# Antibody swaps against a Rib/alpha-like domain

A lone lysine stands among the aspartates and glutamates of this site on a Rib/alpha-like domain-containing protein from Bacilli. The binder is an antibody Fv, numbered sequentially along each chain, as is the target. All structures and binding outcomes here come from computation, not measurement.

Target sequence: TPNVEDETVDFGGKVDLTDNVTNLGDLPSGTTVTDVTKTPIDTTQPGDYTGTIEVTYPDGSKETIDVPVHVVDNR

Starting design: VH: EVQLVESGGGLVQPGGSLRLSCAASGFTVSNALISWVRQAPGKGLEWVASIYLKEGEIDYADSVKGRFTISADTSKNTAYLQMNSLRAEDTAVYYCARVKLSRRTFTLWGQGTLVTVSS VL: DIQMTQSPSSLSASVGDRVTITCRASQDIYGRLAWYQQKPGKAPKLLIYSASYLKSGVPSRFSGSGSGTDFTLTISSLQPEDFATYYCQQTLDLPWTFGQGTKVEIK

Structure prediction before any mutation:
């Protein structure tokens, strides 16, 4: 079962959620993670957003997980 | 098992060359910002070079520009640091690390590989 | 380049002590500061990002604060496993630069 941590991004920063899975080492060998967020998050607008990742297991099965994204107002 | 494993360190004479490898497991190098960070014996940390294939970005510290080349081979899921014209001051443990883009911090590190440049 | 200066270079402390380490940037870095812990023979480990945010899995006795050019790492009650060298890093601009380190030793 994948566990995700919230993403906190500095103002104007880039977002890539592929390393927000905190227990990836406990998942089956060969598991991969991709960032499948459809609407890019505007990191020049502070606030709370939702990103999405897709976890692909070695047997080809997949699941999607929402990742809370917090854009910090630290300009 | 998410990890980075460096190899290729060793003893080399000044003016020599060495190629370091950084093998990635548990994620693809093509989607990651990979950096080399070095630490001279008993000293602090120095960022050396970064590669981010997804956006075609490569950056070098001024101290290594023109002598070092960072690259990646996606078929082997491995990043490389080609070090030419080595100097005594390049002596260090070389770490590869993955950078968290949102914060530009080094969140995953390898074990390091020692490069010694000595006559 | 943004220069990072840590203070002190070393300190001696006892288990249970409150430890404070400071880091000064040569220009405003807008809270873009990380703290790392490094034990001998090991790679650094991220503790704090964006000045005050605790990395997942890091004990709550670690905290960070500061703004502008002045930043502080605090260990509220030092534990035996906290004897290490600590580095700050500015994360604003390339070249990413680190402080020279603060070694925390057992008294």
């Amino acid at each position: 079962t994948p566990n995700v941590e919230d993403e906190t991004v500095d103002f104007g920063g880039k977002v890539d959620l592929t390393d927000n899975v905190t227990n990836l080492g406990d998942l089956p060998s060969g598991t991969t993670v991709t960032d499948v967020t459809k609407t890019p998050i505007d990191t020049t607008q502070p606030g709370d957003y939702t990103g999405t990742i897709e976890v692909t297991y070695p047997d080809g099965s997949k699941e999607t997980i929402d990742v809370p994204v917090h854009v910090v107002d630290n300009r | 098992e998410v990890q980075l494993v460096e190899s290729g360190g060793g003893l080399v004479q000044p003016g020599g060359s060495l190629r370091l490898s950084c093998a990635a497991s548990g994620f693809t190098v093509s989607n990651a910002l990979i950096s080399w960070v070095r630490q001279a014996p008993g000293k602090g940390l120095e960022w050396v070079a970064s590669i981010y294939l997804k956006e075609g970005e490569i950056d070098y510290a001024d101290s290594v520009k023109g002598r070092f080349t960072i690259s990646a081979d996606t078929s082997k899921n491995t990043a490389y640091l080609q070090m030419n014209s080595l100097r005594a001051e390049d002596t260090a443990v070389y770490y590869c690390a993955r950078v968290k883009l949102s914060r530009r911090t080094f969140t995953l590190w390898g074990q390091g590989t020692l490069v010694t440049v000595s006559s | 380049d943004i220069q990072m200066t840590q203070s002190p270079s070393s300190l001696s402390a006892s288990v249970g002590d409150r430890v404070t380490i400071t880091c000064r940037a040569s220009q405003d870095i807008y809270g873009r500061l990380a703290w790392y812990q490094q034990k001998p023979g090991k790679a650094p480990k991220l503790l704090i990002y964006s000045a005050s945010y605790l990395k997942s899995g890091v004990p709550s006795r670690f905290s960070g604060s500061g703004s502008g050019t002045d930043f502080t790492l605090t260990i509220s009650s030092l534990q035996p496993e906290d004897f290490a060298t600590y580095y700050c890093q500015q994360t604003l601009d390339l070249p990413w630069t680190f402080g020279q380190g603060t070694k925390v030793e057992i008294k």

In the starting model, heavy CDR-H3 lies along target Glu7 to Asp10 and reaches Asp19, while heavy CDR-H2 meets the lysine, target Lys14. The light chain covers target Thr8, Asp10, Asn74 and Arg75. Each mutant is built on and compared with the current lead, initially the starting design.

## Heavy E57R/R98Y

Heavy Glu57 forms a salt bridge with target Lys14, while heavy Arg98 pairs with target Asp19 and hydrogen-bonds to Thr18. The mutant ranks far lower, with no reliable binding pose. Placing a positive charge near the lysine may be costly, as may fitting an aromatic ring beside the aspartate.

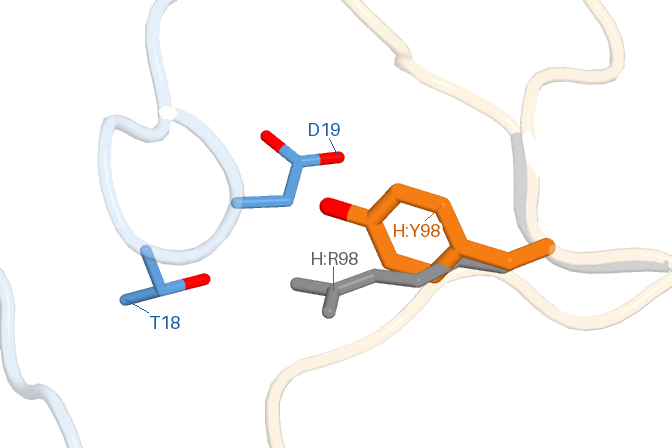
Heavy R98Y laid onto the earlier pose near target Thr18 and Asp19, with the old side chain gray, the new one orange and target residues blue. In every panel, a dashed line is a polar contact in that particular model; a bond that most other predictions lack is treated as absent in the text.

## Light Y53N/T91V

Light Tyr53 rests against target Thr8, and light Thr91 grazes target Asp10. The pair is predicted to be very damaging, and the complex cannot be placed with confidence. Asparagine probably covers the threonine less well, while valine removes a hydroxyl near an acid.

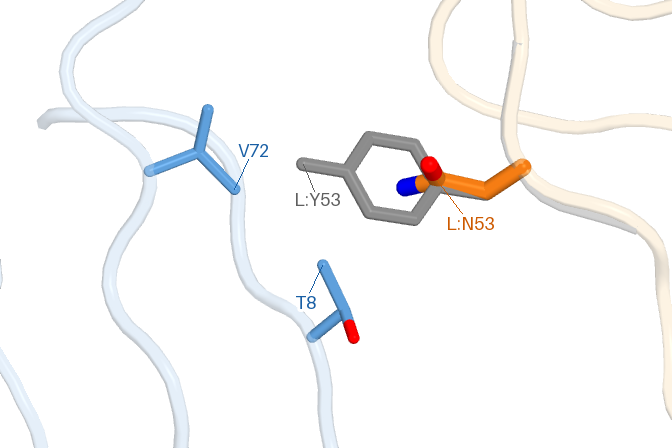
Light Y53N overlaid on the earlier pose, with target Thr8 and Val72.

## Heavy R98H/light R32V

Heavy Arg98 engages target Thr18 and Asp19. Light Arg32 lies on target Asp10 and hydrogen-bonds to Asn74 and the Phe11 backbone. These swaps are expected to hurt badly, and no dependable pose emerges. Valine's side chain cannot donate hydrogen bonds, and histidine is short and mostly neutral, so both patches may suffer.

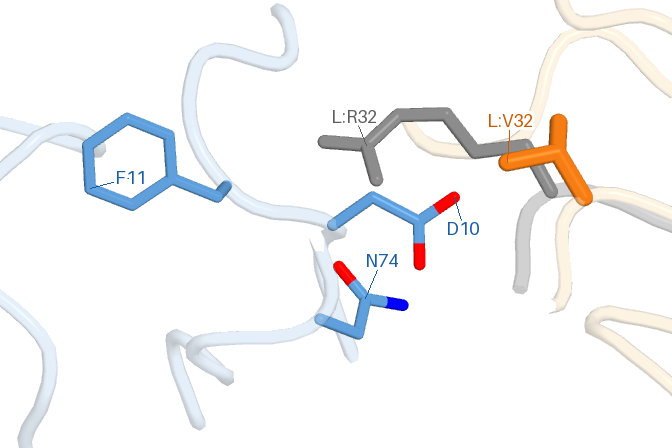
Light R32V with target Asp10, Phe11 and Asn74.

## Heavy S102H/light Y30Q

Heavy Ser102 hydrogen-bonds to target Glu7 and the Thr8 backbone, touches Val9, and pairs its own backbone with those of Asp10 and Lys14. Light Tyr30 leans on target Arg75. The mutant ranks much lower and its placement is uncertain. Histidine may be too large for the serine's niche, though Gln30 could contribute.

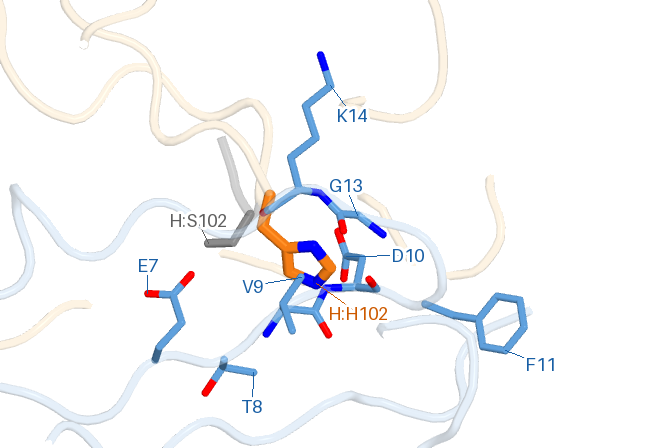
Heavy S102H laid onto the earlier pose, among target Glu7 to Phe11 and Lys14.

## Heavy K100H/R103D

Heavy Lys100 bridges target Glu7 and Asp19 and hydrogen-bonds to Asn20. Heavy Arg103 also pairs with Glu7 and bonds to the Thr8 backbone. The change is predicted to be severely harmful, leaving no credible pose. A likely reason is that the loop loses its positive partners for Glu7 and offers an acid instead.

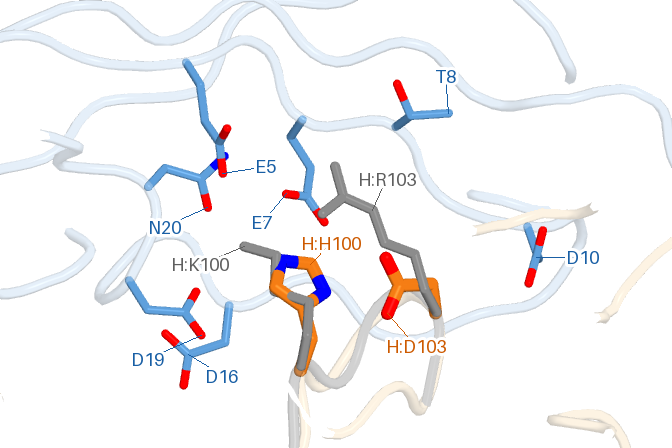
Heavy K100H/R103D on the earlier pose, near target Glu7, Thr8, Asp19 and Asn20.

## Heavy R98T/K100H

Heavy Arg98 and Lys100 both form salt bridges with target Asp19. Swapping them together ranks far lower, and the model settles on no trustworthy arrangement. Asp19 presumably goes without a countercharge, and histidine is unlikely to span the gap to target Glu7.

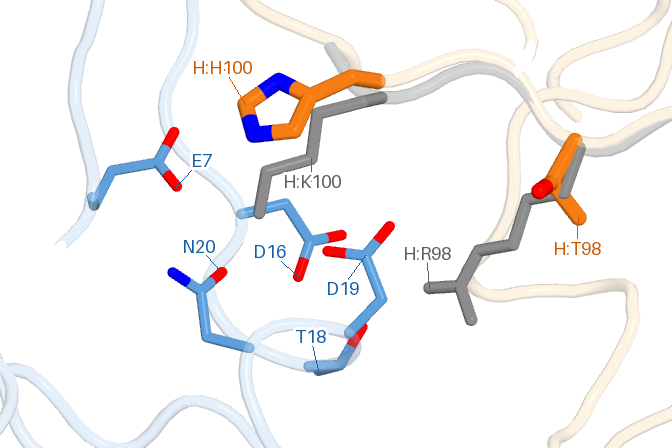
Heavy R98T/K100H on the earlier pose, near target Glu7, Thr18, Asp19 and Asn20.

## Heavy R98S/light Y49M

Heavy Arg98 contacts target Thr18 and Asp19, and light Tyr49, a framework residue, sits against target Thr8. The mutant is expected to hurt. Neither new residue keeps a steady contact, although heavy Arg103 now presses on Thr8. Either loss could matter, and the pairing does not separate them.

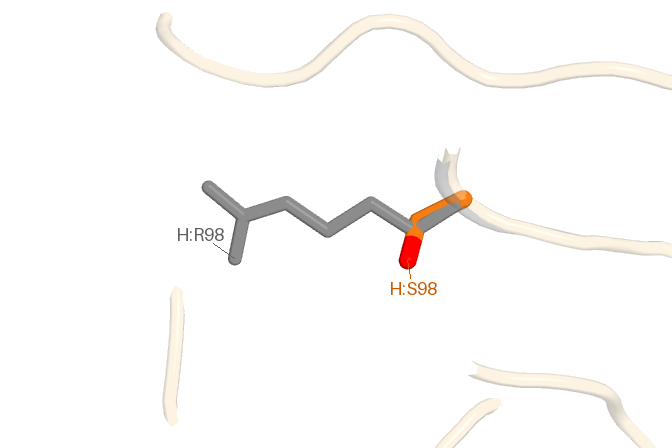
Heavy R98S, with the old binder laid onto the new pose and no target residue close enough to draw.

## Heavy R103V/light K55Q

Heavy Arg103 pairs with target Glu7 and bonds to the Thr8 backbone, while light Lys55 has no steady target contact. The mutant ranks higher and becomes the current lead.

Val103 only brushes target Thr8 and Asp10, Gln55 stays clear, and heavy Ser102 gains packing against Glu7. A compact, branched side chain may help the loop settle, but the credit could belong to either swap. The Arg103 salt bridge appears dispensable.

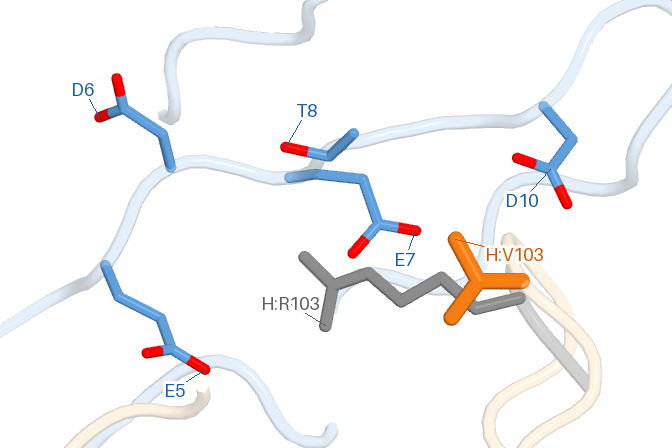
Heavy R103V with target Glu7, Thr8 and Asp10.

## Heavy S102P/light Y49L

Heavy Ser102 holds its hydrogen-bond network along the target strand, and light Tyr49 covers target Thr8. This combination is predicted to be harmful.

Pro102 still touches target Glu7 and Val9, and Leu49 touches Thr8, but the serine's hydrogen bonds vanish. The pose shifts: light Arg32 gains a salt bridge to target Asp10, while heavy Glu55 and Glu57 release Lys14. Proline lacks both a hydroxyl and a backbone NH, which plausibly loosens the loop.

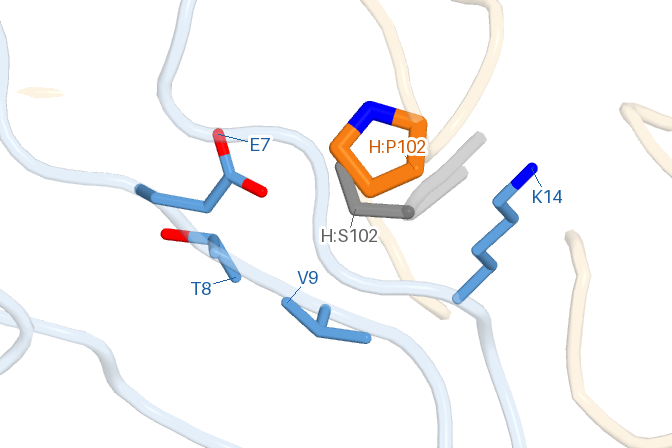
Heavy S102P with target Glu7, Thr8, Val9 and Lys14.

## Light R32K/Y49I

Light Arg32 bonds to the backbones of target Phe11 and Asn74, and light Tyr49 meets target Thr8. The mutant ranks lower. Lys32 lies against Asp10 and Asn74 without those bonds, while Ile49 keeps the Thr8 contact. Charge alone may not replace arginine's branched set of donors, though the lost ring could also count.

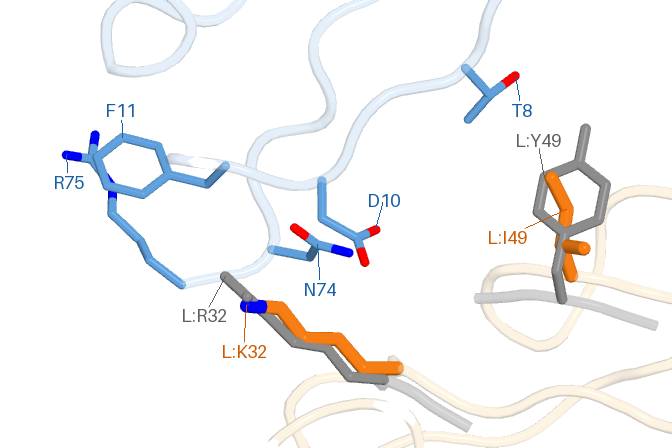
Light R32K/Y49I with target Thr8, Asp10, Phe11 and Asn74.

## Heavy V103R/light R32Y

Heavy Val103 skims target Thr8 and Asp10, while light Arg32 rests on Asp10 and bonds to the Phe11 and Asn74 backbones. The pair is predicted to be highly damaging. Arg103 recovers its original contacts, and Tyr32 keeps the Phe11 bond but only packs against Asn74. The restored salt bridge seemingly cannot offset losing the positive charge near Asp10, and the reversion may itself cost something.

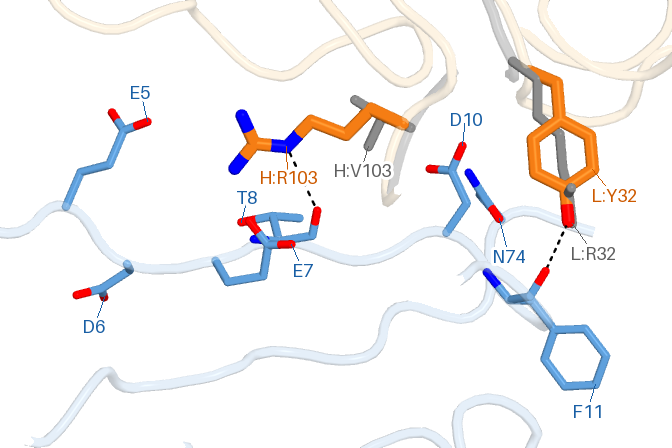
Heavy V103R and light R32Y with target Glu7, Thr8, Asp10, Phe11 and Asn74.

## Heavy R98Q/K100N

In the current lead, heavy Arg98 pairs with target Asp16 and touches Thr18 and Asp19. Heavy Lys100 links target Glu7, Asp19, Asn20 and the Asp16 backbone. The swaps are expected to hurt greatly, and no convincing pose remains. Neutral amides can hydrogen-bond but probably cannot balance this acidic cluster.

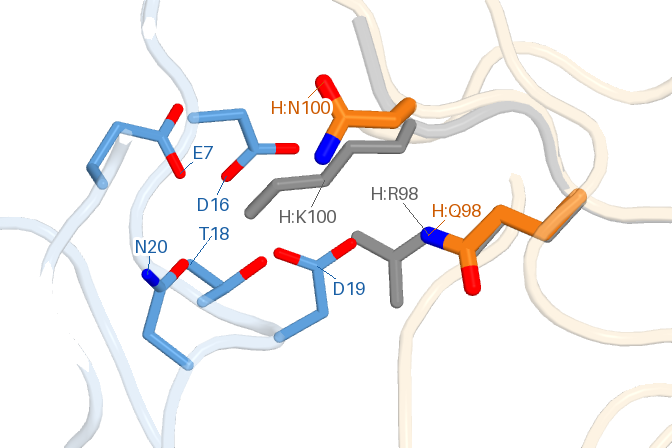
Heavy R98Q/K100N on the earlier pose, near target Glu7, Asp16, Asp19 and Asn20.

## Heavy R98T/L101I

Heavy Arg98 reaches target Asp16, Thr18 and Asp19, and heavy Leu101 lies against Asp16. The mutant is predicted to be tolerated, ranking about level, and the current lead stays.

Thr98 makes no steady contact, while Ile101 touches target Lys14 and Asp16. Lys14 loses its bonds to heavy Glu57 and Ser102, and light Arg32 gains contact with target Asn74. Arg98 thus looks replaceable here, so the earlier R98T/K100H result may owe more to losing Lys100, unless Ile101 compensates.

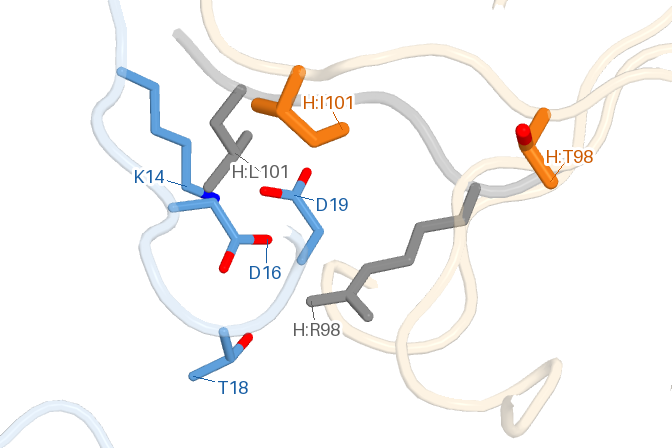
Heavy R98T/L101I with target Lys14, Asp16, Thr18 and Asp19.

## Heavy R104N/light Y30L

Heavy Arg104 has no lasting target contact, and light Tyr30 leans on target Arg75. The pair is predicted to be advantageous and becomes the current lead. Leu30 keeps the Arg75 contact, and Asn104 stays off the target. Leucine may suit the arginine's aliphatic stem, but the contacts do not explain the gain or show which swap provides it.

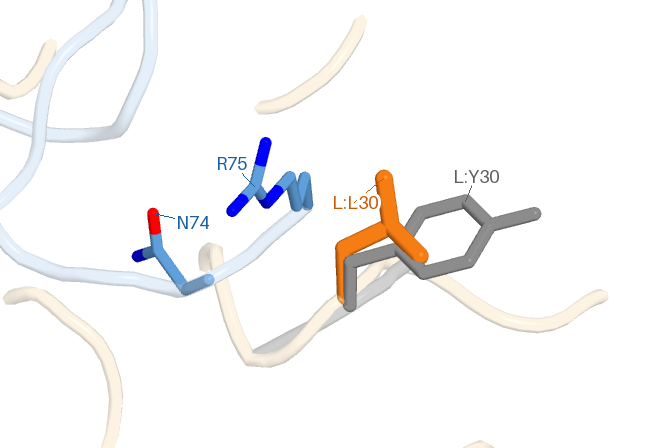
Light Y30L with target Asn74 and Arg75.

## Heavy E57W/light R32H

Heavy Glu57 pairs with target Lys14, and light Arg32 spans target Asp10, Phe11 and Asn74. This mutant ranks far lower. Trp57 finds no steady partner, and His32 bonds to Asp10 and the Asn74 backbone but loses Phe11. Heavy Arg98 also releases target Asp16. Weaker charge pairing across the site is a plausible cause.

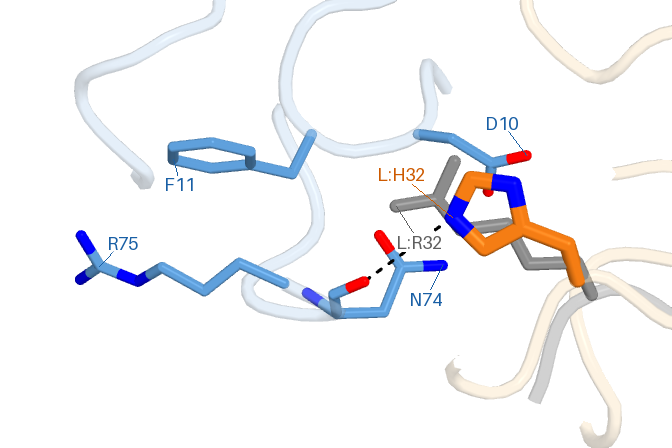
Light R32H with target Asp10, Phe11, Asn74 and Arg75.

## Heavy S102D/light L30Q

Heavy Ser102 nestles against target Glu7 and Val9, hydrogen-bonding to the nearby backbone, while light Leu30 touches target Arg75. The swaps are predicted to be very harmful, with no reliable pose. A carboxylate beside Glu7 and backbone carbonyls is likely repelled. As with S102H, the accompanying Gln30 prevents a clean attribution.

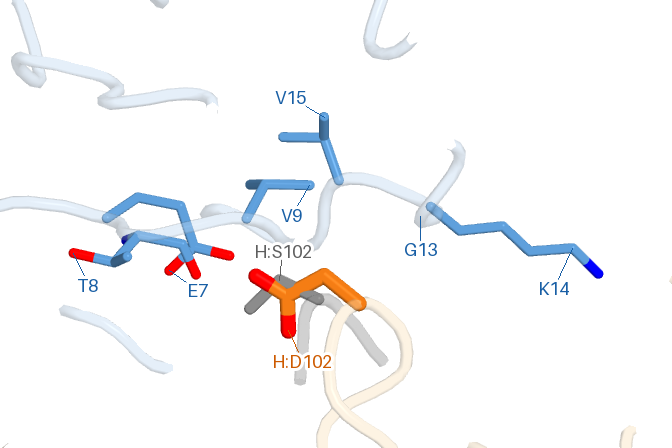
Heavy S102D on the earlier pose, near target Glu7, Thr8, Val9 and Lys14.

## Light Y49G/T91D

Light Tyr49 covers target Thr8, and light Thr91 sits at the edge of target Asp10. The change is expected to hurt substantially. Gly49 loses the contact, Asp91 puts a negative charge close to Asp10, and light Arg32 drops its bond to the target Asn74 backbone. Repulsion and lost packing probably combine.

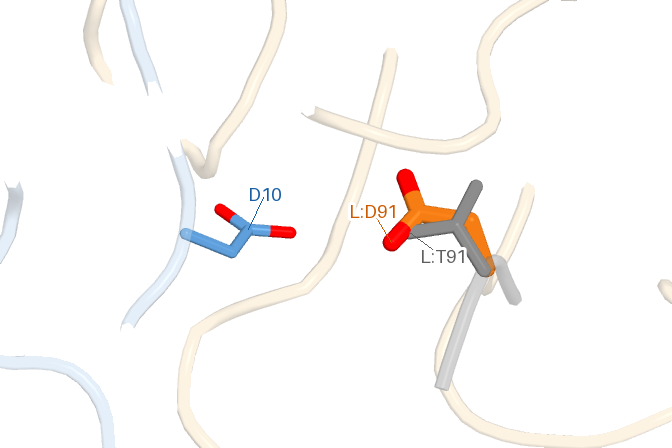
Light T91D beside target Asp10.

## Heavy K100R/L101Q

Heavy Lys100 ties together target Glu7, Asp16, Asp19 and Asn20, while heavy Leu101 rests on Lys14 and Asp16. The mutant ranks much lower. Arg100 pairs with target Glu5 and Asp19 but gives up Glu7, Asp16 and Asn20. Gln101 touches only Lys14, which loses heavy Glu57. Lysine's compact tip may fit better than guanidinium, although the lost leucine could share the cost.

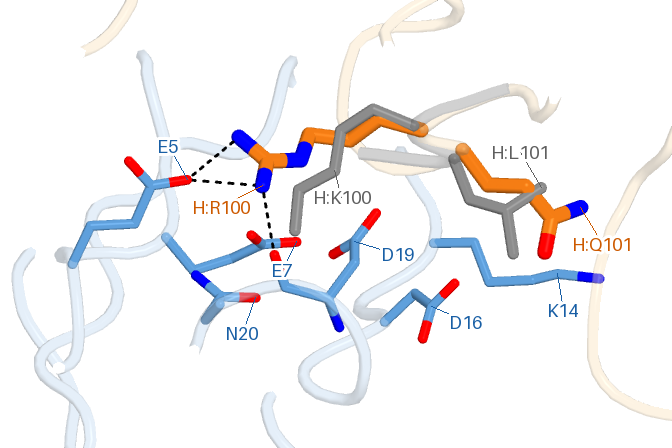
Heavy K100R/L101Q with target Glu5, Glu7, Lys14, Asp16, Asp19 and Asn20.

## The final design

The best design carries heavy R103V/R104N and light Y30L/K55Q. It ranks far higher than the start, with a confidently predicted interface.

Final sequence: VH: EVQLVESGGGLVQPGGSLRLSCAASGFTVSNALISWVRQAPGKGLEWVASIYLKEGEIDYADSVKGRFTISADTSKNTAYLQMNSLRAEDTAVYYCARVKLSVNTFTLWGQGTLVTVSS VL: DIQMTQSPSSLSASVGDRVTITCRASQDILGRLAWYQQKPGKAPKLLIYSASYLQSGVPSRFSGSGSGTDFTLTISSLQPEDFATYYCQQTLDLPWTFGQGTKVEIK

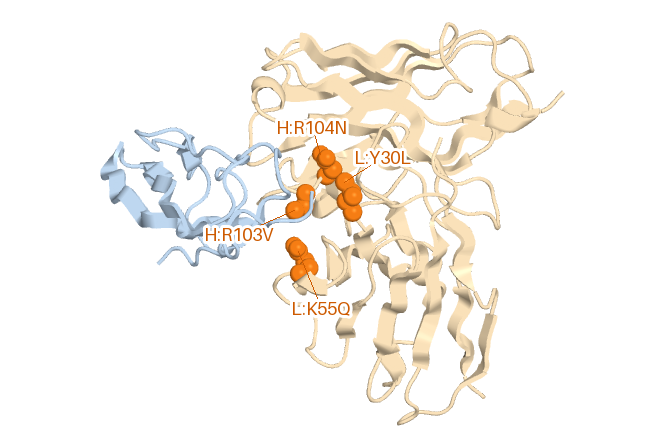
The final complex, with the target pale blue, the binder pale orange and side chains that differ from the start as orange spheres.

## What the target wants

Every swap came paired, so individual preferences are inferences. The predictions favor precisely placed positive charge: lysine at heavy 100, between target Glu7 and Asp19, and arginine at light 32, over target Asp10 and the Phe11 and Asn74 backbones. Heavy 102 appears to need serine's small size, hydroxyl and free backbone NH.

Around this core, the predictions favor acids at heavy 55 and 57 facing target Lys14, an aliphatic residue at heavy 101, and tyrosines at light 49 and 53 over target Thr8. Leucine at light 30 suits target Arg75. Heavy Arg98 makes useful-looking contacts, yet threonine is tolerated there alongside Ile101.

More positive charge is not automatically favored, since the best design has neutral residues at heavy 103 and 104 and light 55. The predictions argue against acids near target Glu7 or Asp10, bulk or proline at heavy 102, and even conservative lysine–arginine exchanges at heavy 100 and light 32.